Picture a tyrosine in a surface loop, its ring lying against a helix of a small designed binder. That tyrosine belongs to our target, a lipocalin-like domain-containing protein from Bacteroidota. Every structure here is computed, and every verdict on binding comes from prediction rather than measurement.

Here is the target: MRVFRNIGLYSGLLVCLCYAACSSPEGLKKSLVGKYASEGEDEYDNFRDTLEIRLLDNGNFDVQTIAHWSAAKMDNPLRPNENKKAGEWHSYGQDRTEVATLQASDTTLRITDPLTGQVKRIFVKSQGKTLEKTSRSGVKKVYHKVS

And here is the starting minibinder, 76 residues long: GDEEEIEEILEEDDGSDEGRENLIILLLLIREYARQGKSYKEIYKIIVNSPEYKKLSPQQKRLADRYLDRVIAKNQ

Predicted complex (target, then binder):
């Protein structure tokens, strides 16, 4: 029947459109926009970093850590510091905004220092749900999308 | 020892080369003041009022504060 042949063609077309949309650089760029959190701790404090990505009109990105939080796990009279009261979050502030370009071939956000030409890489994982930032010594910091 | 803790702190730093130099200076100062027997309060006041600390990024300030905690805990 001609109806069944047409249904098969629509199903194939629909699958192709979904695949192309899911794999497109435009879809990944949209998924990158938002806020990411990285959580950590040491013996004395809990830490949380909030990183924000915004899409620019030219197709590049603003990348900024907007908060460097810490909260003391316990009050300690031997640490008389107003920023270290148990359970109270304190922000050390925000970083300067940096401009990144998405490199689709290896799925990285690349930040080039305009004075030195050095390139810093942020690895995009899970279709934009996770970011991995590596320090100069190779220590990885993992961010998960929160909004 | 103390050198290993400084190295651990510096491994997490991803700031600029200038900020990193200021951070190194502060970590060495914290170590020296603790060796002299200064208290947490005394060292913290010196550090946060220093020009080196004021030039640190937010992450680097947090790293310096972490090192102070570790050094004071060892001297307890």
């Amino acid at each position: 029947m001609r109806v069944f042949r047409n249904i098969g063609l629509y199903s194939g077309l629909l699958v192709c459109l979904c695949y192309a949309a899911c794999s497109s650089p435009e879809g990944l760029k949209k998924s990158l926009v938002g806020k990411y959190a990285s959580e950590g701790e040491d013996e004395y404090d809990n830490f949380r970093d909030t990183l924000e990505i915004r899409l620019l009109d030219n197709g590049n990105f603003d990348v900024q850590t907007i908060a460097h939080w810490s909260a003391a796990k316990m009050d300690n009279p031997l640490r008389p510091n107003e920023n270290k009261k148990a359970g109270e979050w304190h922000s050390y502030g925000q970083d300067r905004t940096e401009v990144a370009t998405l490199q689709a071939s290896d799925t990285t956000l690349r930040i080039t220092d305009p004075l030195t030409g050095q390139v810093k890489r942020i690895f995009v994982k899970s279709q934009g749900k996770t970011l991995e930032k590596t320090s100069r010594s190779g220590v990885k910091k993992v961010y998960h999308k929160v909004s | 020892g103390d050198e290993e803790e400084i190295e651990e702190i510096l491994e997490e730093d991803d700031g600029s080369d200038e900020g990193r130099e200021n951070l190194i200076i502060l970590l060495l100062l914290i170590r020296e003041y603790a060796r002299q027997g200064k208290s947490y309060k005394e060292i913290y006041k010196i550090i946060v009022n220093s020009p080196e600390y004021k030039k640190l990024s937010p992450q680097q300030k947090r790293l310096a504060d972490r090192y102070l905690d570790r050094v004071i805990a060892k001297n307890q």

The tyrosine is the target's Tyr92, which meets binder helix 5, as do Phe47, Asp49 and His68. Elsewhere, binder helix 3 rests on target residues 79 to 81, and the binder's first two helices approach target residues 133 to 137. Each round mutates the parent sequence, the best binder so far, and is compared with it.

## Round 1: positions 11, 14 and 40

We put tyrosine in place of Glu11, histidine in place of Asp14 and glutamate in place of Tyr40, and the binder ranks far lower. Position 11 loses its backbone hydrogen bonds to the target's Ser135 and Ser137, and position 14 its salt bridge to Lys133. Glu40 touches only the target's Arg79, giving up Pro80 and Asn81. We cannot apportion the blame.

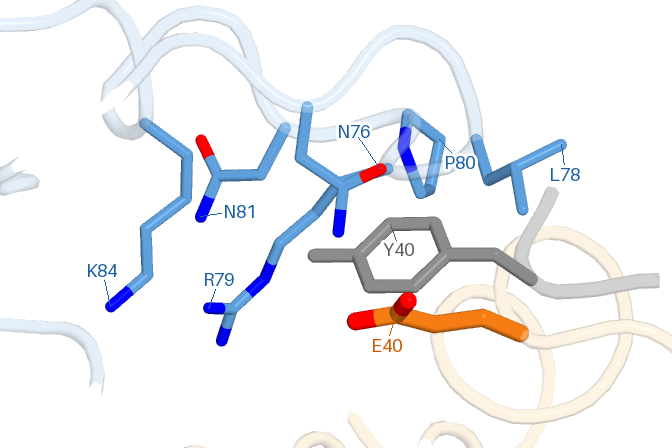
Glutamate (orange) in place of Tyr40 (gray), with target residues including Arg79, Pro80 and Asn81 in blue. Only one of the repeated predictions is pictured each time, with dashes for its possible hydrogen bonds; the text follows the consensus of the predictions, so the two can differ.

## Round 2: position 62

With tryptophan in place of Arg62 on helix 5, predicted affinity decreases sharply. Arginine lies against the target's Phe47 and Tyr92, hydrogen-bonds to the Trp69 backbone and forms a salt bridge with Asp49. Tryptophan preserves all but the salt bridge, and the binder's Arg66 also loses its pairing with the target's Asp42.

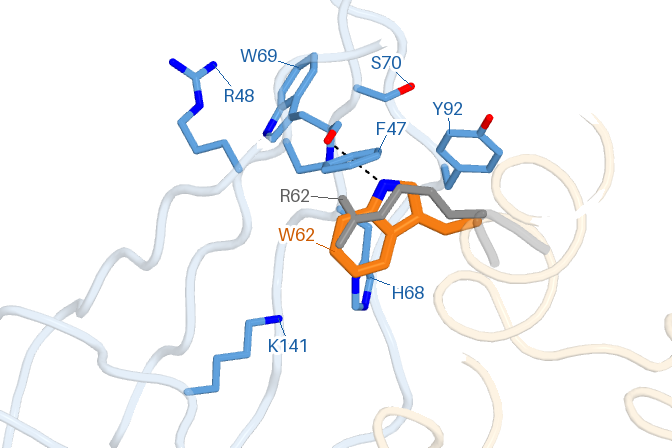
Tryptophan in place of Arg62, with the target's Phe47, His68, Trp69 and Tyr92.

## Round 3: position 62

Glutamine in place of Arg62 is expected to give a weaker binder. It retains the packing and the bond to the target's Trp69 backbone, but lets go of Asp49. That suggests engaging an acidic group matters here.

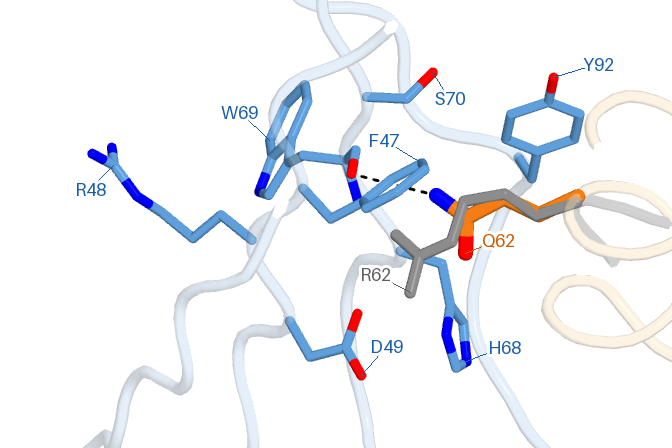
Glutamine in place of Arg62, with the target's Phe47, Asp49, Trp69 and Tyr92.

## Round 4: position 62

Now we try phenylalanine in place of Arg62, and the modelled interface deteriorates badly. The ring meets the target's Phe47 and Tyr92 but has no polar group for Asp49 or Trp69. Aromatic packing alone seems insufficient.

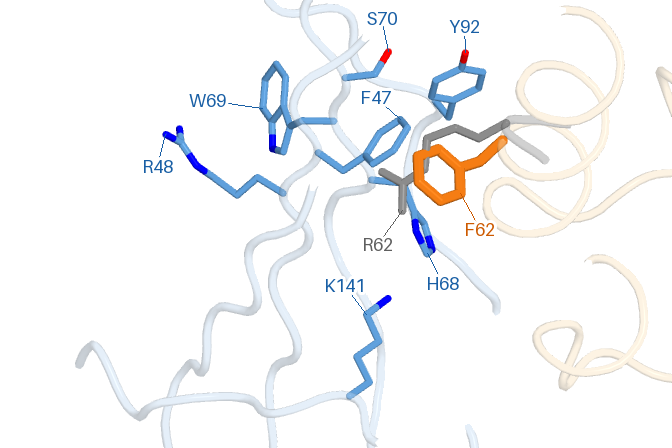
Phenylalanine in place of Arg62, with the target's Phe47, Trp69 and Tyr92.

## Round 5: position 20

Histidine in place of Arg20, on helix 2, ranks higher. Arginine puts a positive charge near the target's Arg136, whereas the largely neutral histidine packs against it. The binder's Asp13 also settles onto Arg136, forming a backbone-to-backbone hydrogen bond. Relief of repulsion is the likely explanation, and His20 joins the parent sequence.

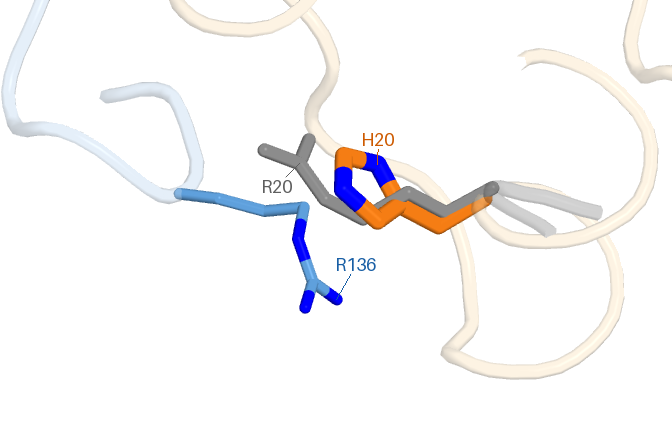
Histidine in place of Arg20, with the target's Arg136.

## Round 6: position 41

Valine in place of Lys41, on helix 3, leaves predicted affinity about level. Both touch the target's Pro80, a contact that apparently needs no charge. We keep lysine.

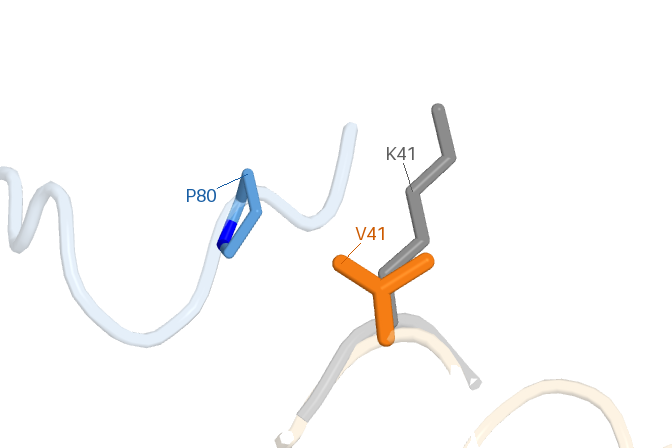
Valine in place of Lys41, with the target's Pro80.

## Round 7: positions 11, 58 and 61

Together, threonine in place of Glu11, tryptophan in place of Pro58 and glutamine in place of Lys61 are computed to be highly unfavorable. In the parent sequence, Glu11 holds the target's serines, while Pro58 and Lys61 rest against its Tyr92. The mutant cannot be placed reliably on the target, so we have no new contacts to interpret.

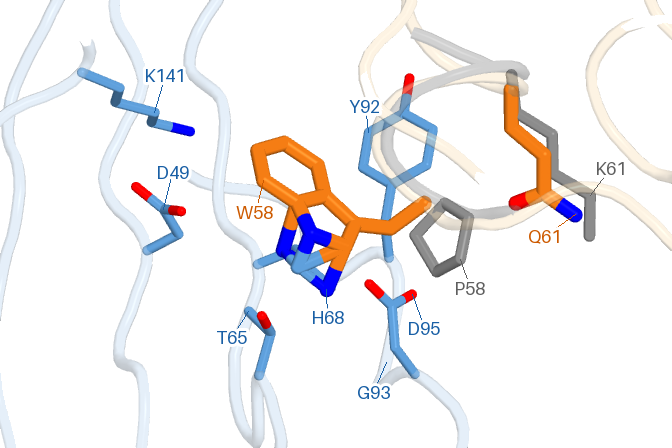
Tryptophan in place of Pro58 and glutamine in place of Lys61, with the target's His68, Tyr92 and Gly93.

## Round 8: positions 11, 20 and 62

We combine alanine in place of Glu11, tyrosine in place of His20 and glutamine in place of Arg62, and the design ranks lower. Alanine keeps the backbone bonds to the target's serines, and tyrosine still leans on Arg136. Glutamine again forfeits the target's Asp49. Since that mutation hurts alone, it is our leading suspect.

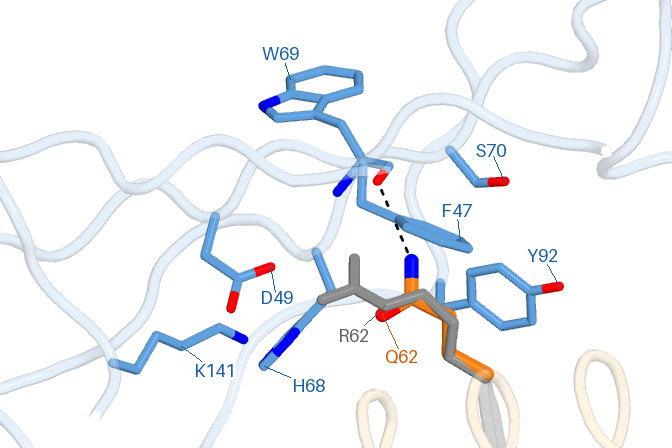
Glutamine in place of Arg62, with the target's Phe47, Asp49, His68 and Tyr92.

## Round 9: position 62

Tyrosine in place of Arg62 is expected to make a much weaker binder. It fits against the target's Phe47, Ser70 and Tyr92, yet its hydroxyl restores neither the link to Asp49 nor the bond to Trp69.

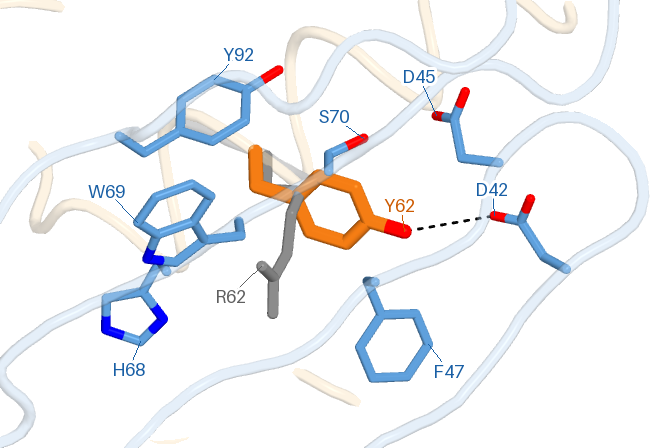
Tyrosine in place of Arg62, with the target's Phe47, Ser70 and Tyr92.

## Round 10: position 69

With glutamine in place of Asp69 on helix 5, the ranking hardly moves. Packing on the target's Tyr44 and Arg79 persists. Salt bridges to its Arg79 and Lys84 disappear, but so does a like-charge encounter with Asp45, and these effects may cancel. Aspartate stays.

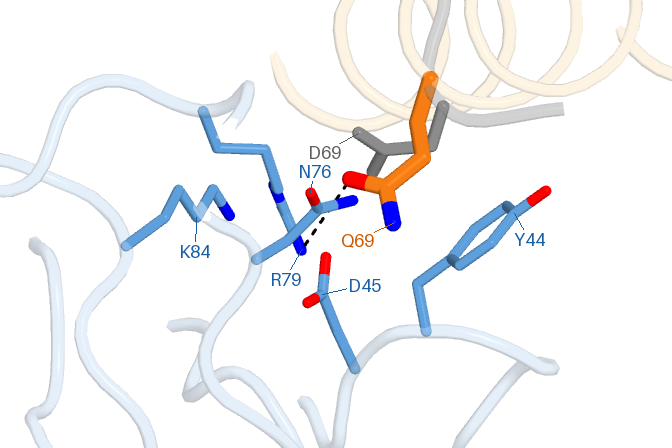
Glutamine in place of Asp69, with the target's Tyr44, Asp45, Arg79 and Lys84.

## Round 11: position 14

Glutamine in place of Asp14, in the binder's first loop, is computed to be roughly neutral. It trades the salt bridge with the target's Lys133 for a hydrogen bond to that residue's backbone and broader packing along the strand. Either arrangement seems to serve, and we retain aspartate.

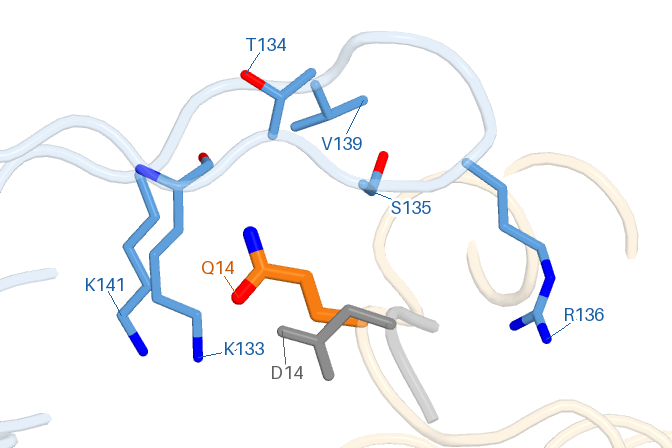
Glutamine in place of Asp14, with the target's Lys133, Thr134 and Ser135.

## Round 12: position 62

Next comes histidine in place of Arg62, and predicted affinity holds about steady. Histidine gives up the target's Asp49 and Trp69 but hydrogen-bonds to Asp45 and His68, packs among the aromatic rings and removes a positive charge near Lys141. We might infer that a different acidic partner can compensate. The parent sequence keeps arginine.

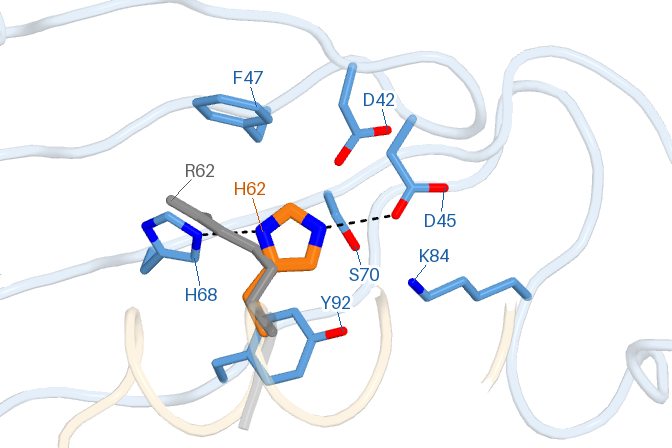
Histidine in place of Arg62, with the target's Asp45, Phe47, His68 and Tyr92.

## Round 13: position 12

Threonine in place of Glu12, on helix 1, ranks lower. Both only graze the target's Ser135, so the contacts do not explain this result.

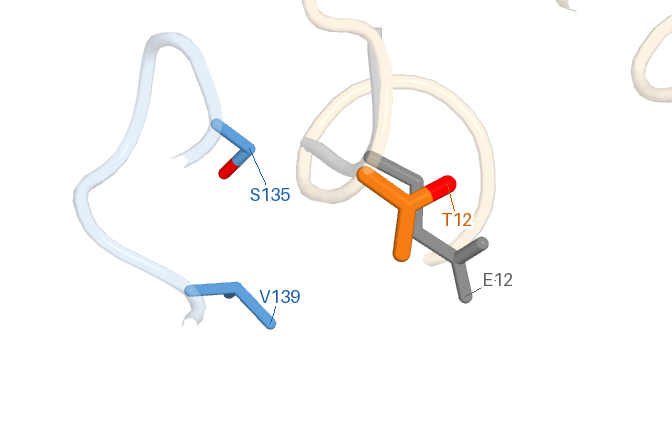
Threonine in place of Glu12, with the target's Ser135 and Val139.

## Round 14: position 70

Leucine in place of Arg70, on helix 5, makes little difference to predicted affinity. In this parent sequence, arginine merely brushes the target's Glu43, and leucine finds no consistent partner. There seems little to lose, and arginine remains.

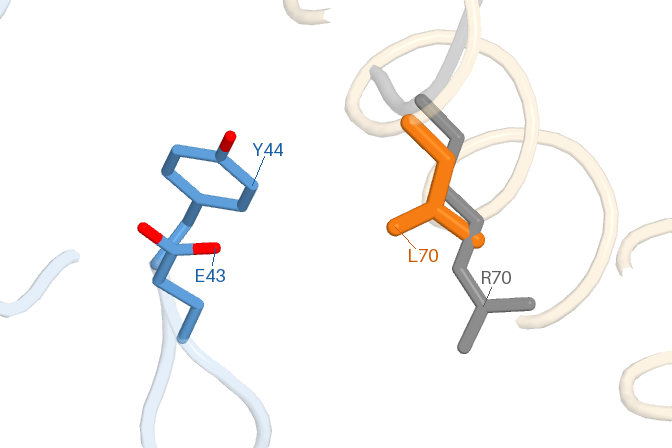
Leucine in place of Arg70, with the target's Glu43 and Tyr44.

## Round 15: positions 11, 58 and 69

We introduce alanine in place of Glu11, leucine in place of Pro58 and phenylalanine in place of Asp69, and the modelled interface improves. Ala11 preserves the backbone bonds to the target's serines. Leu58 still packs on the target's His68, Tyr92 and Gln94, and adds hydrogen bonds from its backbone to His68 and Asp95. Unlike proline, leucine has an amide hydrogen to donate, which may help.

Phe69 exchanges salt bridges for a wider footprint across the target's Tyr44, Asn76, Leu78 and Arg79. Meanwhile, the binder's Arg62 leaves Tyr92 and hydrogen-bonds to the target's His68. No mutation can claim the gain alone, and all three enter the parent sequence.

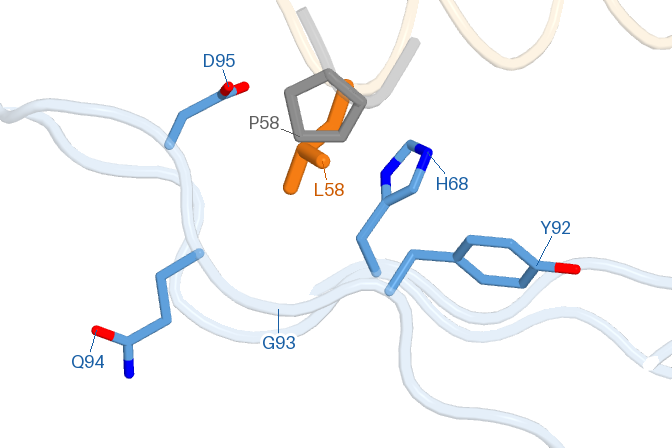
Leucine in place of Pro58, with the target's His68, Tyr92, Gln94 and Asp95.

## Round 16: position 41

With isoleucine in place of Lys41, the design ranks about the same. Both now only skim the target's Pro80. The binder's Tyr40 loses hold of the target's Asn81, at no evident cost. Lysine stays.

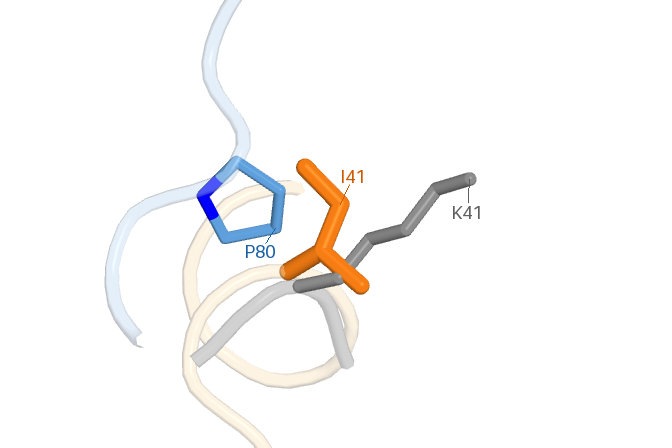
Isoleucine in place of Lys41, with the target's Pro80.

## Round 17: position 62

Lysine in place of Arg62 is computed to be strongly unfavorable. It keeps the positive charge near the target's Lys141 but loses the salt bridge to Asp49 and the hydrogen bonds to His68 and Trp69. Presumably its single amino group cannot reproduce the reach and geometry of arginine's branched, planar tip.

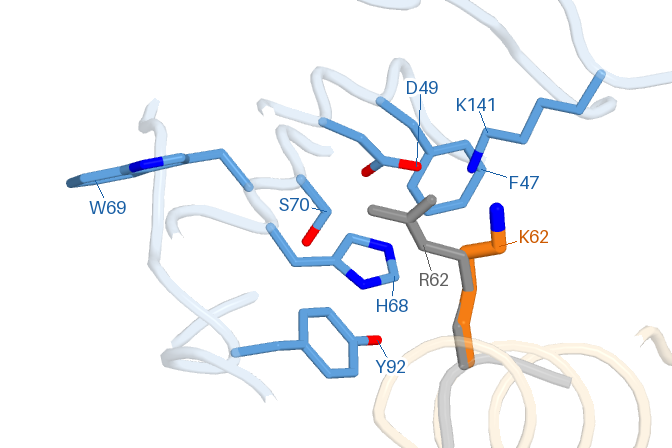
Lysine in place of Arg62, with the target's Asp49, His68, Trp69 and Lys141.

## Round 18: positions 15, 58 and 62

With arginine in place of Gly15, tyrosine in place of Leu58 and tyrosine in place of Arg62, predicted affinity decreases steeply. Arg15 finds no stable partner, where glycine lightly touches the target's Lys120 and Arg136. Tyr58 loses the target's His68, and Tyr62 abandons Asp49, His68 and Trp69. Tyr62 is costly alone in round 9, so it may account for much of the drop.

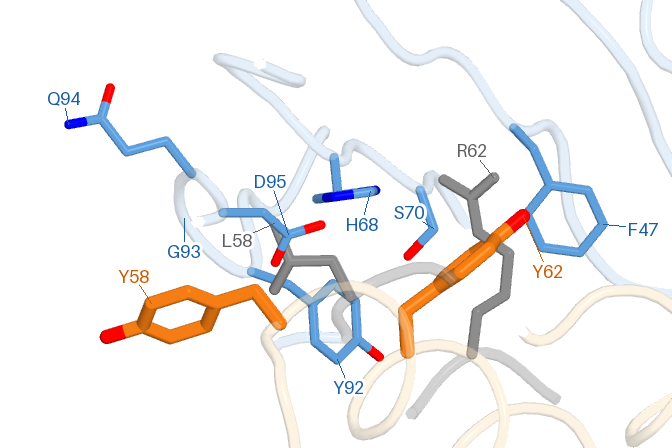
Tyrosines in place of Leu58 and Arg62, with the target's Phe47, His68, Tyr92 and Asp95.

## What the predictions favor

The best design comes from round 15 and carries Ala11, His20, Leu58 and Phe69. It ranks far higher than the start, with a confidently predicted interface.

Here is its sequence: GDEEEIEEILAEDDGSDEGHENLIILLLLIREYARQGKSYKEIYKIIVNSPEYKKLSLQQKRLADRYLFRVIAKNQ

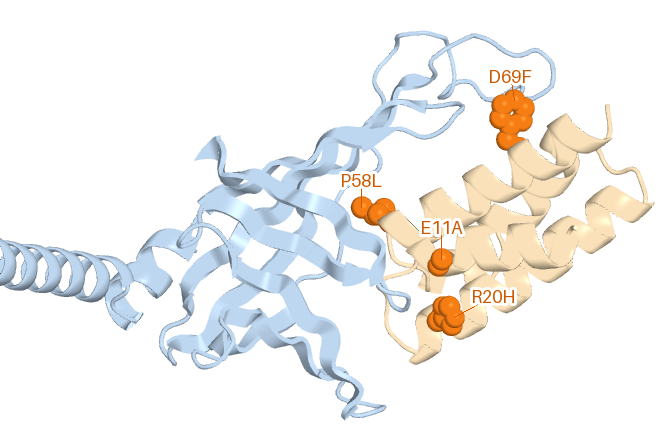
The final complex, with the target pale blue, the binder pale orange and side chains that differ from the start as orange spheres.

Helix 5 carries much of this interface. At binder position 62, the predictions favor a side chain that packs on the target's Phe47 while bonding to a nearby aspartate. Arginine does this, and histidine ranks comparably. Avoid lysine, glutamine, phenylalanine, tyrosine and tryptophan there. On either side, they favor hydrophobic Leu58 and aromatic Phe69, as a set with Ala11.

Around the target's Arg136, they favor histidine over a competing positive charge at binder position 20, with the binder's Asp17 supplying a salt bridge. Position 11 works through its backbone, position 14 accepts aspartate or glutamine, and Glu12 is worth keeping, for unclear reasons. The binder's Tyr40 covers the target's Pro80 loop, though it is never tested alone, while positions 41 and 70 tolerate the hydrophobic replacements tried.